Engineer: A tryptophan stands out on one strand of our target's binding site, with loops supplying much of the surrounding surface. The target is the pilus assembly protein PilZ from Cellvibrionales: MKNNGGGIRSGILNLSLQSVEELYSCYMPFLKNSGLFIPTRKQFSLGDDVFVLLELLEETDKIPLTGKIVWISPVGSSGHRRQGVGIEFPDETSEMLVSKIETHLAGLLSSDRPTYTL

We start from this 83-residue minibinder: DRIFVFESVFLQILEASGIKNLKEAYKEFGERVKKRLKEEGIDVSDLTISEGKGGLIIDKKMTDKQYNIVRRVIREVLRELKQ

This is the structural model for those sequences.
Amino acid sequence: MKNNGGGIRSGILNLSLQSVEELYSCYMPFLKNSGLFIPTRKQFSLGDDVFVLLELLEETDKIPLTGKIVWISPVGSSGHRRQGVGIEFPDETSEMLVSKIETHLAGLLSSDRPTYTL
Amino acid sequence: DRIFVFESVFLQILEASGIKNLKEAYKEFGERVKKRLKEEGIDVSDLTISEGKGGLIIDKKMTDKQYNIVRRVIREVLRELKQ
Repeated sequence: MKNNGGGIRSGILNLSLQSVEELYSCYMPFLKNSGLFIPTRKQFSLGDDVFVLLELLEETDKIPLTGKIVWISPVGSSGHRRQGVGIEFPDETSEMLVSKIETHLAGLLSSDRPTYTL
Repeated sequence: DRIFVFESVFLQILEASGIKNLKEAYKEFGERVKKRLKEEGIDVSDLTISEGKGGLIIDKKMTDKQYNIVRRVIREVLRELKQ
């Protein structure tokens, strides 16, 4: 049944981050609560709230969260860009997610390597 | 080369900071980016920062190495502004 989550748009987004490199590429530390880029072909509008199931490296439990769309990347001309959306973490889970992610990233946060967003 | 930063990113900075409006956020962003790039030894004379539809456009001729540095500086400046 569509929209069983009451106001969640287009179902559930799944993001599986299996390596530190992919985590780095998706991480958006410059947002107020930080956030993640989610590669997807699904269409969204800025400001939409979406339900996300996050698999983070070797963490055993999936992390459910409601993110807010703050970034939309269309199909790019280069093979290195990814179509998708950037979501901001919700206030109540931001501190925990940031702590987990930045522990895994360690020194990569100061890296010159580009991400899928910046 | 062009780098685009969505207006929604700056609107969040307004919520988190004492910056009064979007125009001031763009101004502060541009000043800090230019300062940081000069500290990295990158010439900013050909750097333009302008409003586009839905966000801010940063434009400059860049080598691949400079492009990566500019993107890192942008991430760092945005992170500083939200504090």

How does it sit?

Analyst: The binder's first strand and first helix lie by that tryptophan, target W71, while its third helix runs between the target's F30 loop and C-terminal tail. All the structures and effects here come from prediction rather than measurement, so real binding may differ.

Engineer: What happens in the first round, with R75Y in the third helix?

Analyst: Predicted affinity falls sharply. Binder R75 hydrogen-bonds to target Y24 and the backbone of S111 and L118, and also rests against L118. With tyrosine, the binder has no reliable placement. Arginine's long reach and branched, hydrogen-donating tip probably tie these parts of the target together as a rigid ring cannot.

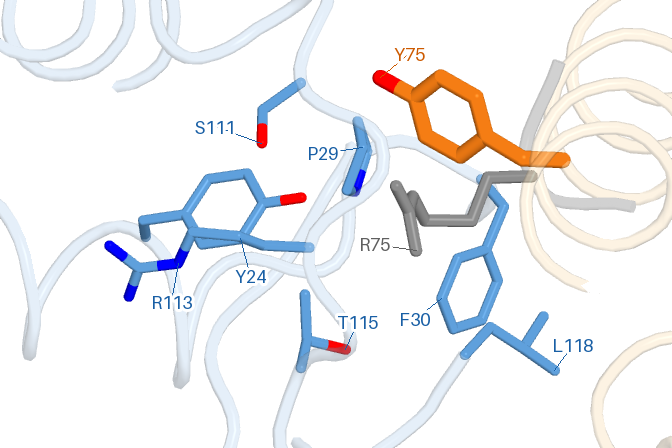
R75Y near target Y24, S111 and L118, with the old side chain gray, the new one orange and target residues blue. Dashes in these pictures mark polar contacts in a single prediction; the text follows the consensus of the predictions, so the two can differ.

Engineer: And E15I, in the first helix?

Analyst: That is expected to hurt. Binder E15 forms a salt bridge with target K32, whereas isoleucine makes no lasting contact, and binder K82 also loses its packing against target L31. A hydrocarbon side chain has nothing to offer the lysine's charge.

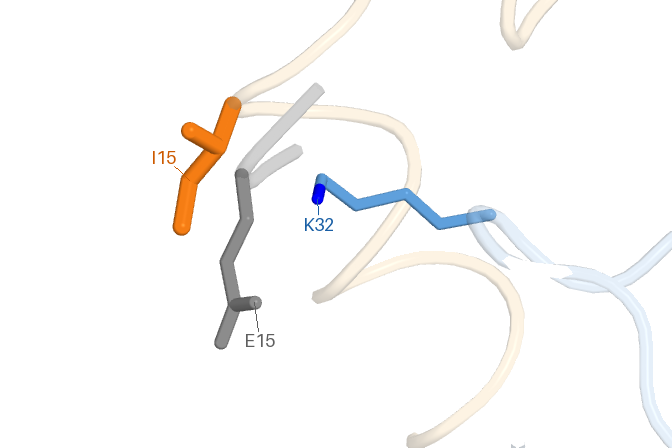
E15I beside target K32.

Engineer: What about K82Y, near the binder's C-terminus?

Analyst: It is predicted to be harmless, with no clear gain. The lysine hydrogen-bonds to the backbone of target P29 and L31 and lies against L31 and K32. Tyrosine bonds to the backbone of F30 and K32 instead and adds packing on F30. The exchange looks about even, and the starting sequence remains the working design.

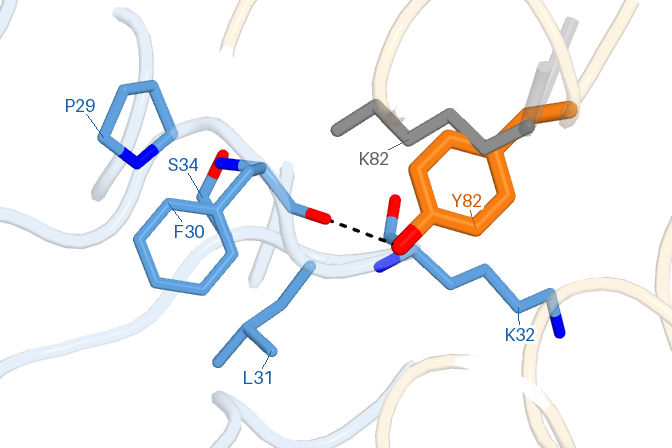
K82Y along the target loop from P29 to S34.

Engineer: How does K82E compare?

Analyst: Predicted binding is weaker. Glutamate still touches target L31 and K32 and finds a hydrogen bond to the K32 backbone, but the bonds to P29 and L31 disappear. Lysine and tyrosine can both donate hydrogen bonds to backbone carbonyls, while a charged glutamate cannot, which may be the difference.

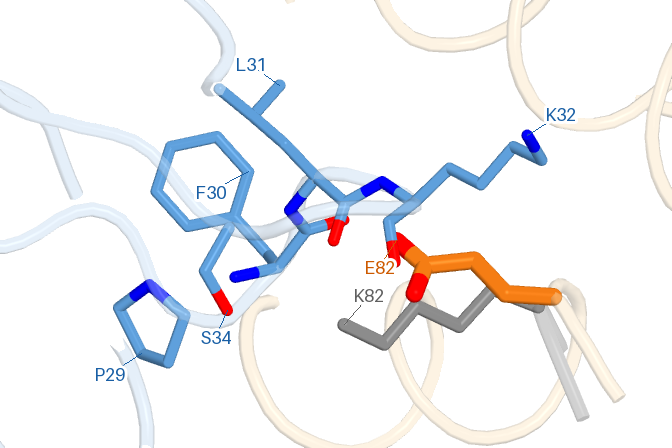
K82E with target P29, F30, L31, K32 and S34.

Engineer: What does R72A do in the third helix?

Analyst: It is expected to hurt badly. Binder R72 lies against target D112 and forms a salt bridge with it. Alanine has neither the reach nor the charge, and the predicted complex becomes uncertain. That suggests the charge pair helps secure the helix to the target's tail.

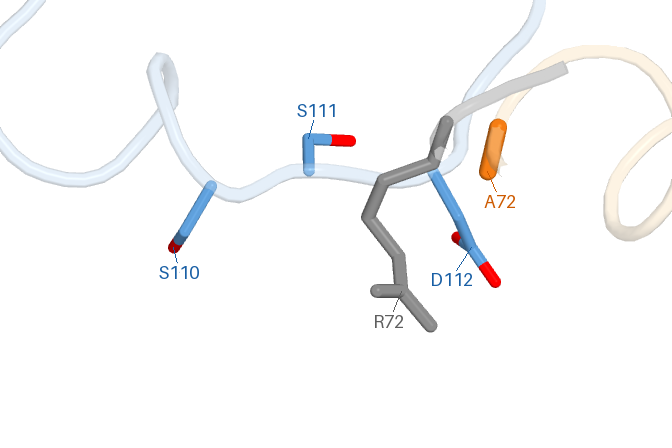
R72A beside target S110, S111 and D112.

Engineer: Further along that helix, what about R79E?

Analyst: The binder is predicted to bind more weakly. Its R79 touches target P29 and pairs with E102. Glutamate keeps P29 and adds F30, but replaces the salt bridge with a likely repulsion between acids. Binder R75 also gains contact with P29 while losing its hydrogen bond to target Y24, so the cost may extend beyond the mutated position.

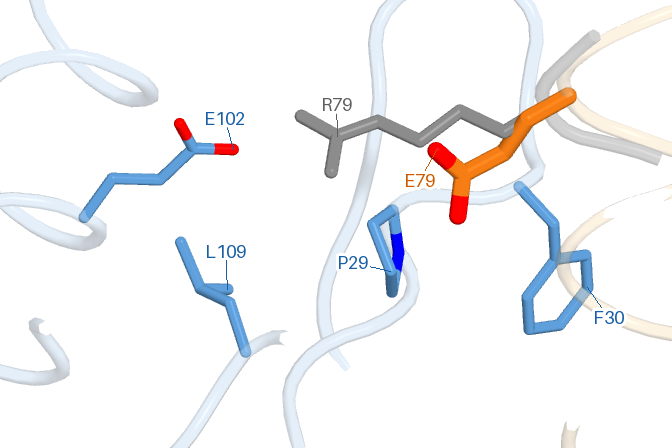
R79E among target P29, F30, E102 and L109.

Engineer: How does its neighbor fare with L78Y?

Analyst: That mutation is predicted to be very harmful. Binder L78 sits against the ring of target F30, a good hydrophobic match. With tyrosine, no dependable binding arrangement emerges. The larger side chain and its hydroxyl may not fit, though there are no trustworthy new contacts to confirm that.

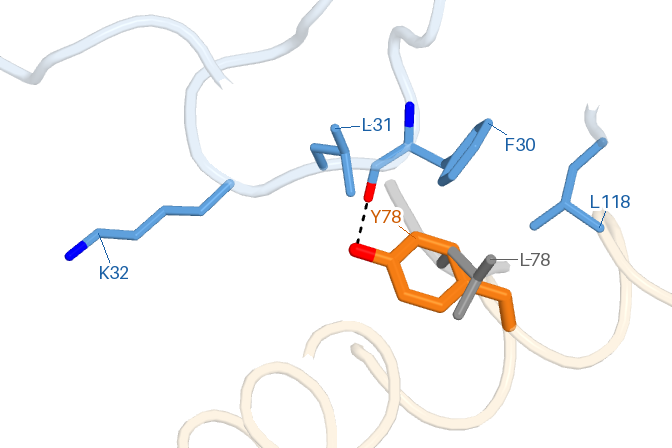
L78Y near target F30, L31, K32 and L118.

Engineer: What about N68V, earlier in the same helix?

Analyst: Predicted affinity falls. The asparagine touches target D112, and valine keeps that contact while adding P114. Elsewhere, binder V5 loses its contact with target L118. A polar side chain may suit the neighboring aspartate better, and valine is less comfortable in a helix, but the contacts do not settle the cause.

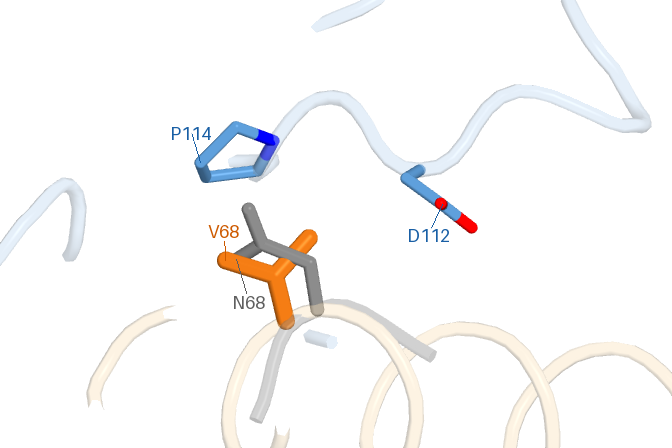
N68V beside target D112 and P114.

Engineer: And R71D, a turn along?

Analyst: Predicted binding is far weaker. Binder R71 hydrogen-bonds to the backbone of target T115 and T117 and leans on L118. The aspartate variant cannot be placed with confidence. Being short and negative, aspartate is presumably unable to replace either the arginine's hydrogen bonds or its packing along the tail.

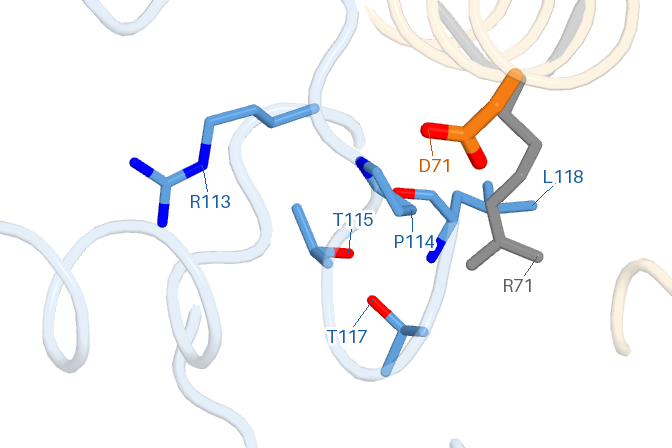
R71D, laid onto the earlier design's pose, near target T115, T117 and L118.

Engineer: Back at binder position 78, what does L78I do?

Analyst: It is expected to hurt a great deal. Isoleucine touches target F30 just as leucine does, but binder V5 loses contact with target L118. Those changes hardly explain so large an effect. Taken with the tyrosine result, it suggests that leucine's exact shape matters, and that being hydrophobic is not enough.

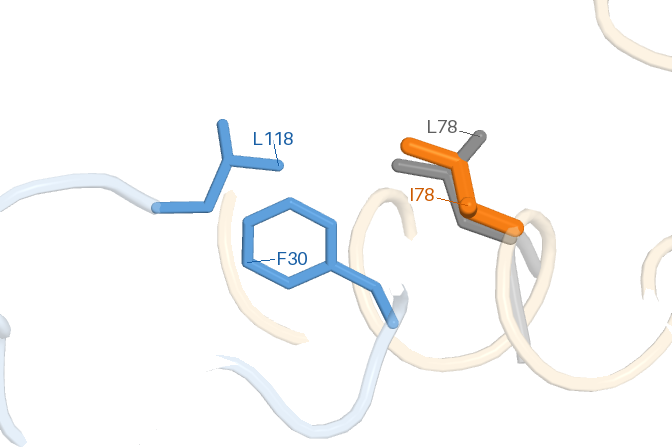
L78I with target F30 and L118.

Engineer: On the first strand, how about F6L?

Analyst: Predicted affinity drops steeply. Binder F6 packs against target L46, W71 and I72, and leucine retains only W71. The binder's V5, S8 and V9 also lose packing against target L118, V70 and L31, respectively. Binder R72 gains a contact with target S110, and K82 a hydrogen bond to S34, but these apparently do not compensate. Leucine seems to give up the hold on I72 without supplying another, unsettling its neighbors.

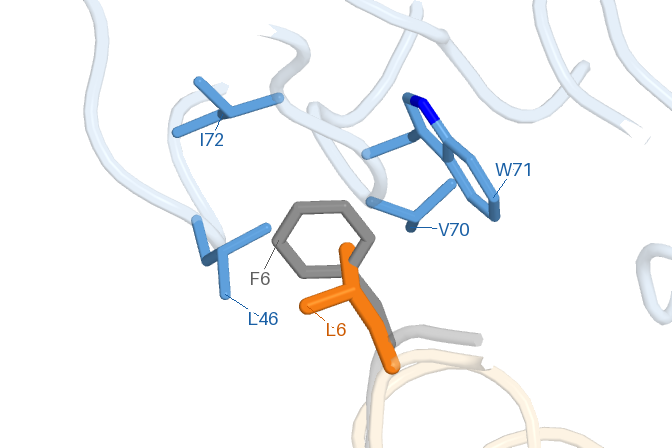
F6L beside target L46, V70, W71 and I72.

Engineer: What does Q12N do in the first helix?

Analyst: This variant is predicted to bind more tightly, and it becomes the working design. Binder Q12 lies against target K32 and E88 and hydrogen-bonds to E88. Asparagine gives up the packing on E88 but keeps that bond and the K32 contact, and adds a hydrogen bond to the K32 backbone. The shorter side chain probably sets its amide where it can bridge the loop and the strand.

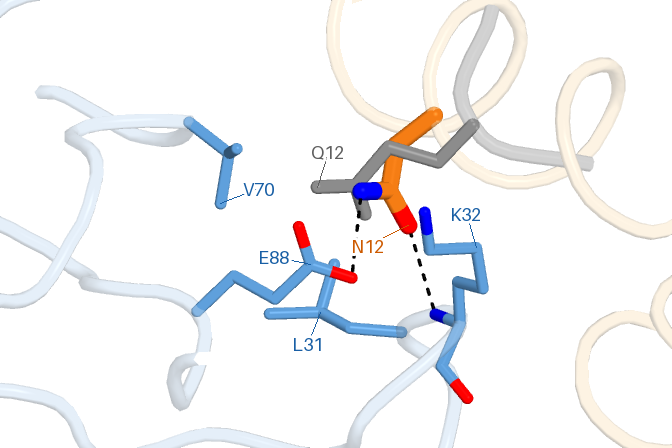
Q12N among target L31, K32, V70 and E88.

Engineer: With that carried forward, what about R79Q?

Analyst: Predicted affinity is essentially unchanged, so the working design keeps arginine. Both side chains touch target P29 and F30 here, but glutamine loses the salt bridge to E102. Binder N12 trades its bond to the K32 backbone for packing on E88, R75 gains contact with F30, and K82 loses packing on L31. The salt bridge therefore looks dispensable. The cost of glutamate earlier may owe more to its negative charge, although the backgrounds differ.

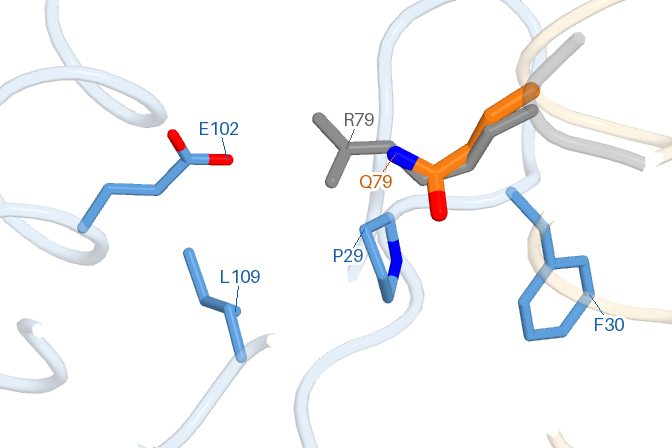
R79Q near target P29, F30, E102 and L109.

Engineer: What does K82Y do on this working design?

Analyst: Here it is predicted to be harmful. Tyrosine again swaps the lysine's backbone bonds to target P29 and L31 for bonds to F30 and K32, and keeps the packing on L31 and K32. This time it gains no packing on F30, and binder E15 loses its salt bridge to K32. Binder N12 now engages the backbone of the same loop, which may leave less freedom to accommodate the ring. A mutation tolerated in one background can be costly in another.

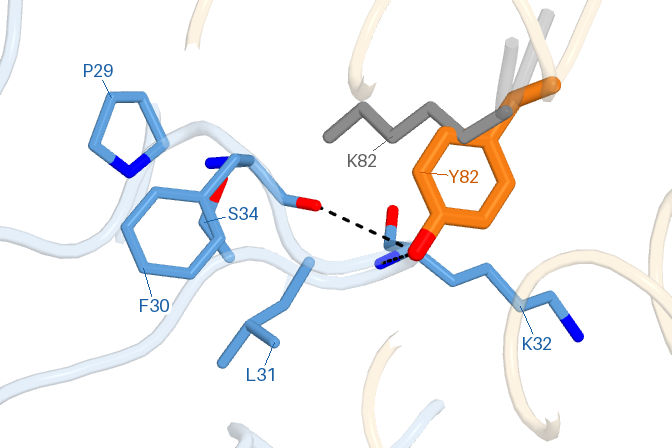
K82Y with target P29, F30, L31, K32 and S34.

Engineer: And F6Q, on the first strand?

Analyst: Predicted binding is stronger, and this joins Q12N in the working design. At this stage binder F6 rests against target W71 and I72. Glutamine keeps W71 and replaces the packing on I72 with a hydrogen bond to its backbone, while binder S8 loses its packing on target V70. An exposed strand edge offers polar backbone groups that an amide can satisfy and leucine cannot. That could explain why the two replacements differ, though leucine was tried before Q12N.

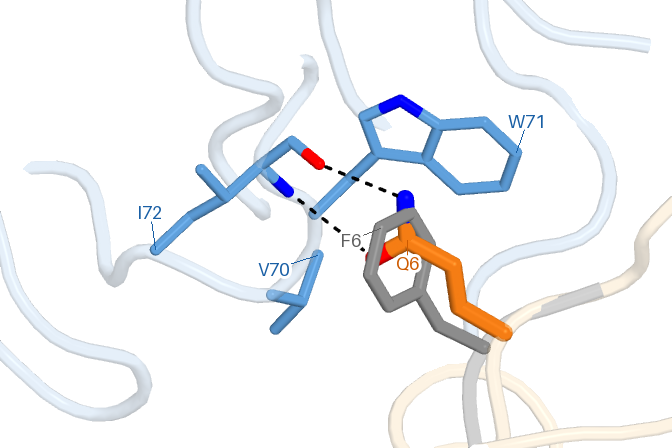
F6Q beside target V70, W71 and I72.

Engineer: What about F4L, on the same strand?

Analyst: It is predicted to be harmless but no improvement, so the working design keeps F4. Phenylalanine and leucine both only graze target W71 and L118, leaving little at the interface to gain or lose.

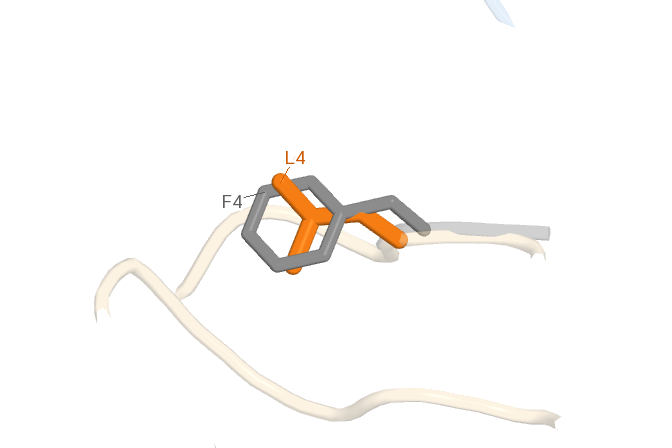
F4L, with no target residue close enough to be drawn.

Engineer: Which design is best overall?

Analyst: The one carrying F6Q/Q12N. It is predicted to bind much more tightly than the start, with a confidently modelled interface. Its sequence is: DRIFVQESVFLNILEASGIKNLKEAYKEFGERVKKRLKEEGIDVSDLTISEGKGGLIIDKKMTDKQYNIVRRVIREVLRELKQ

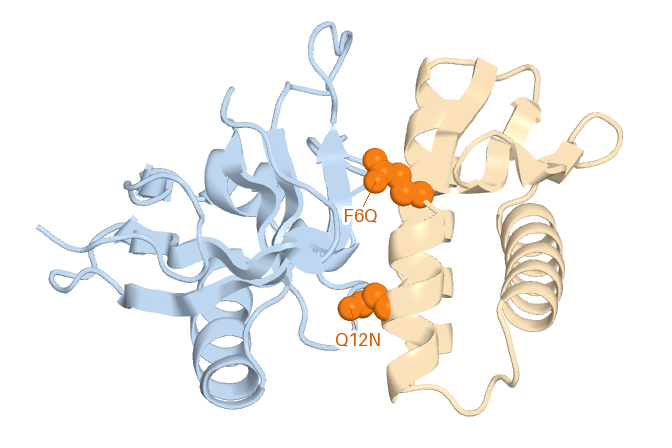
The whole final complex, with the target pale blue, the binder pale orange and the side chains changed by F6Q/Q12N as orange spheres.

Engineer: So what does this target want from a binder?

Analyst: The predictions favor arginines at binder positions 71, 72 and 75, where they engage the backbone of the target's tail, D112 and Y24. They favor leucine at 78 against target F30. On the other side of the interface they favor well-placed amides, with glutamine at 6 reaching the I72 backbone and asparagine at 12 bridging the K32 backbone and E88. Glutamate at 15 suits target K32, lysine at 82 suits that loop's backbone, and asparagine is preferred to valine at 68.

Binder position 79 accepts arginine or glutamine, and position 4 accepts phenylalanine or leucine. The predictions argue against acids at 71, 79 or 82, alanine at 72, tyrosine at 75, tyrosine or isoleucine at 78, isoleucine at 15 and leucine at 6, and against tyrosine at 82 once N12 is present.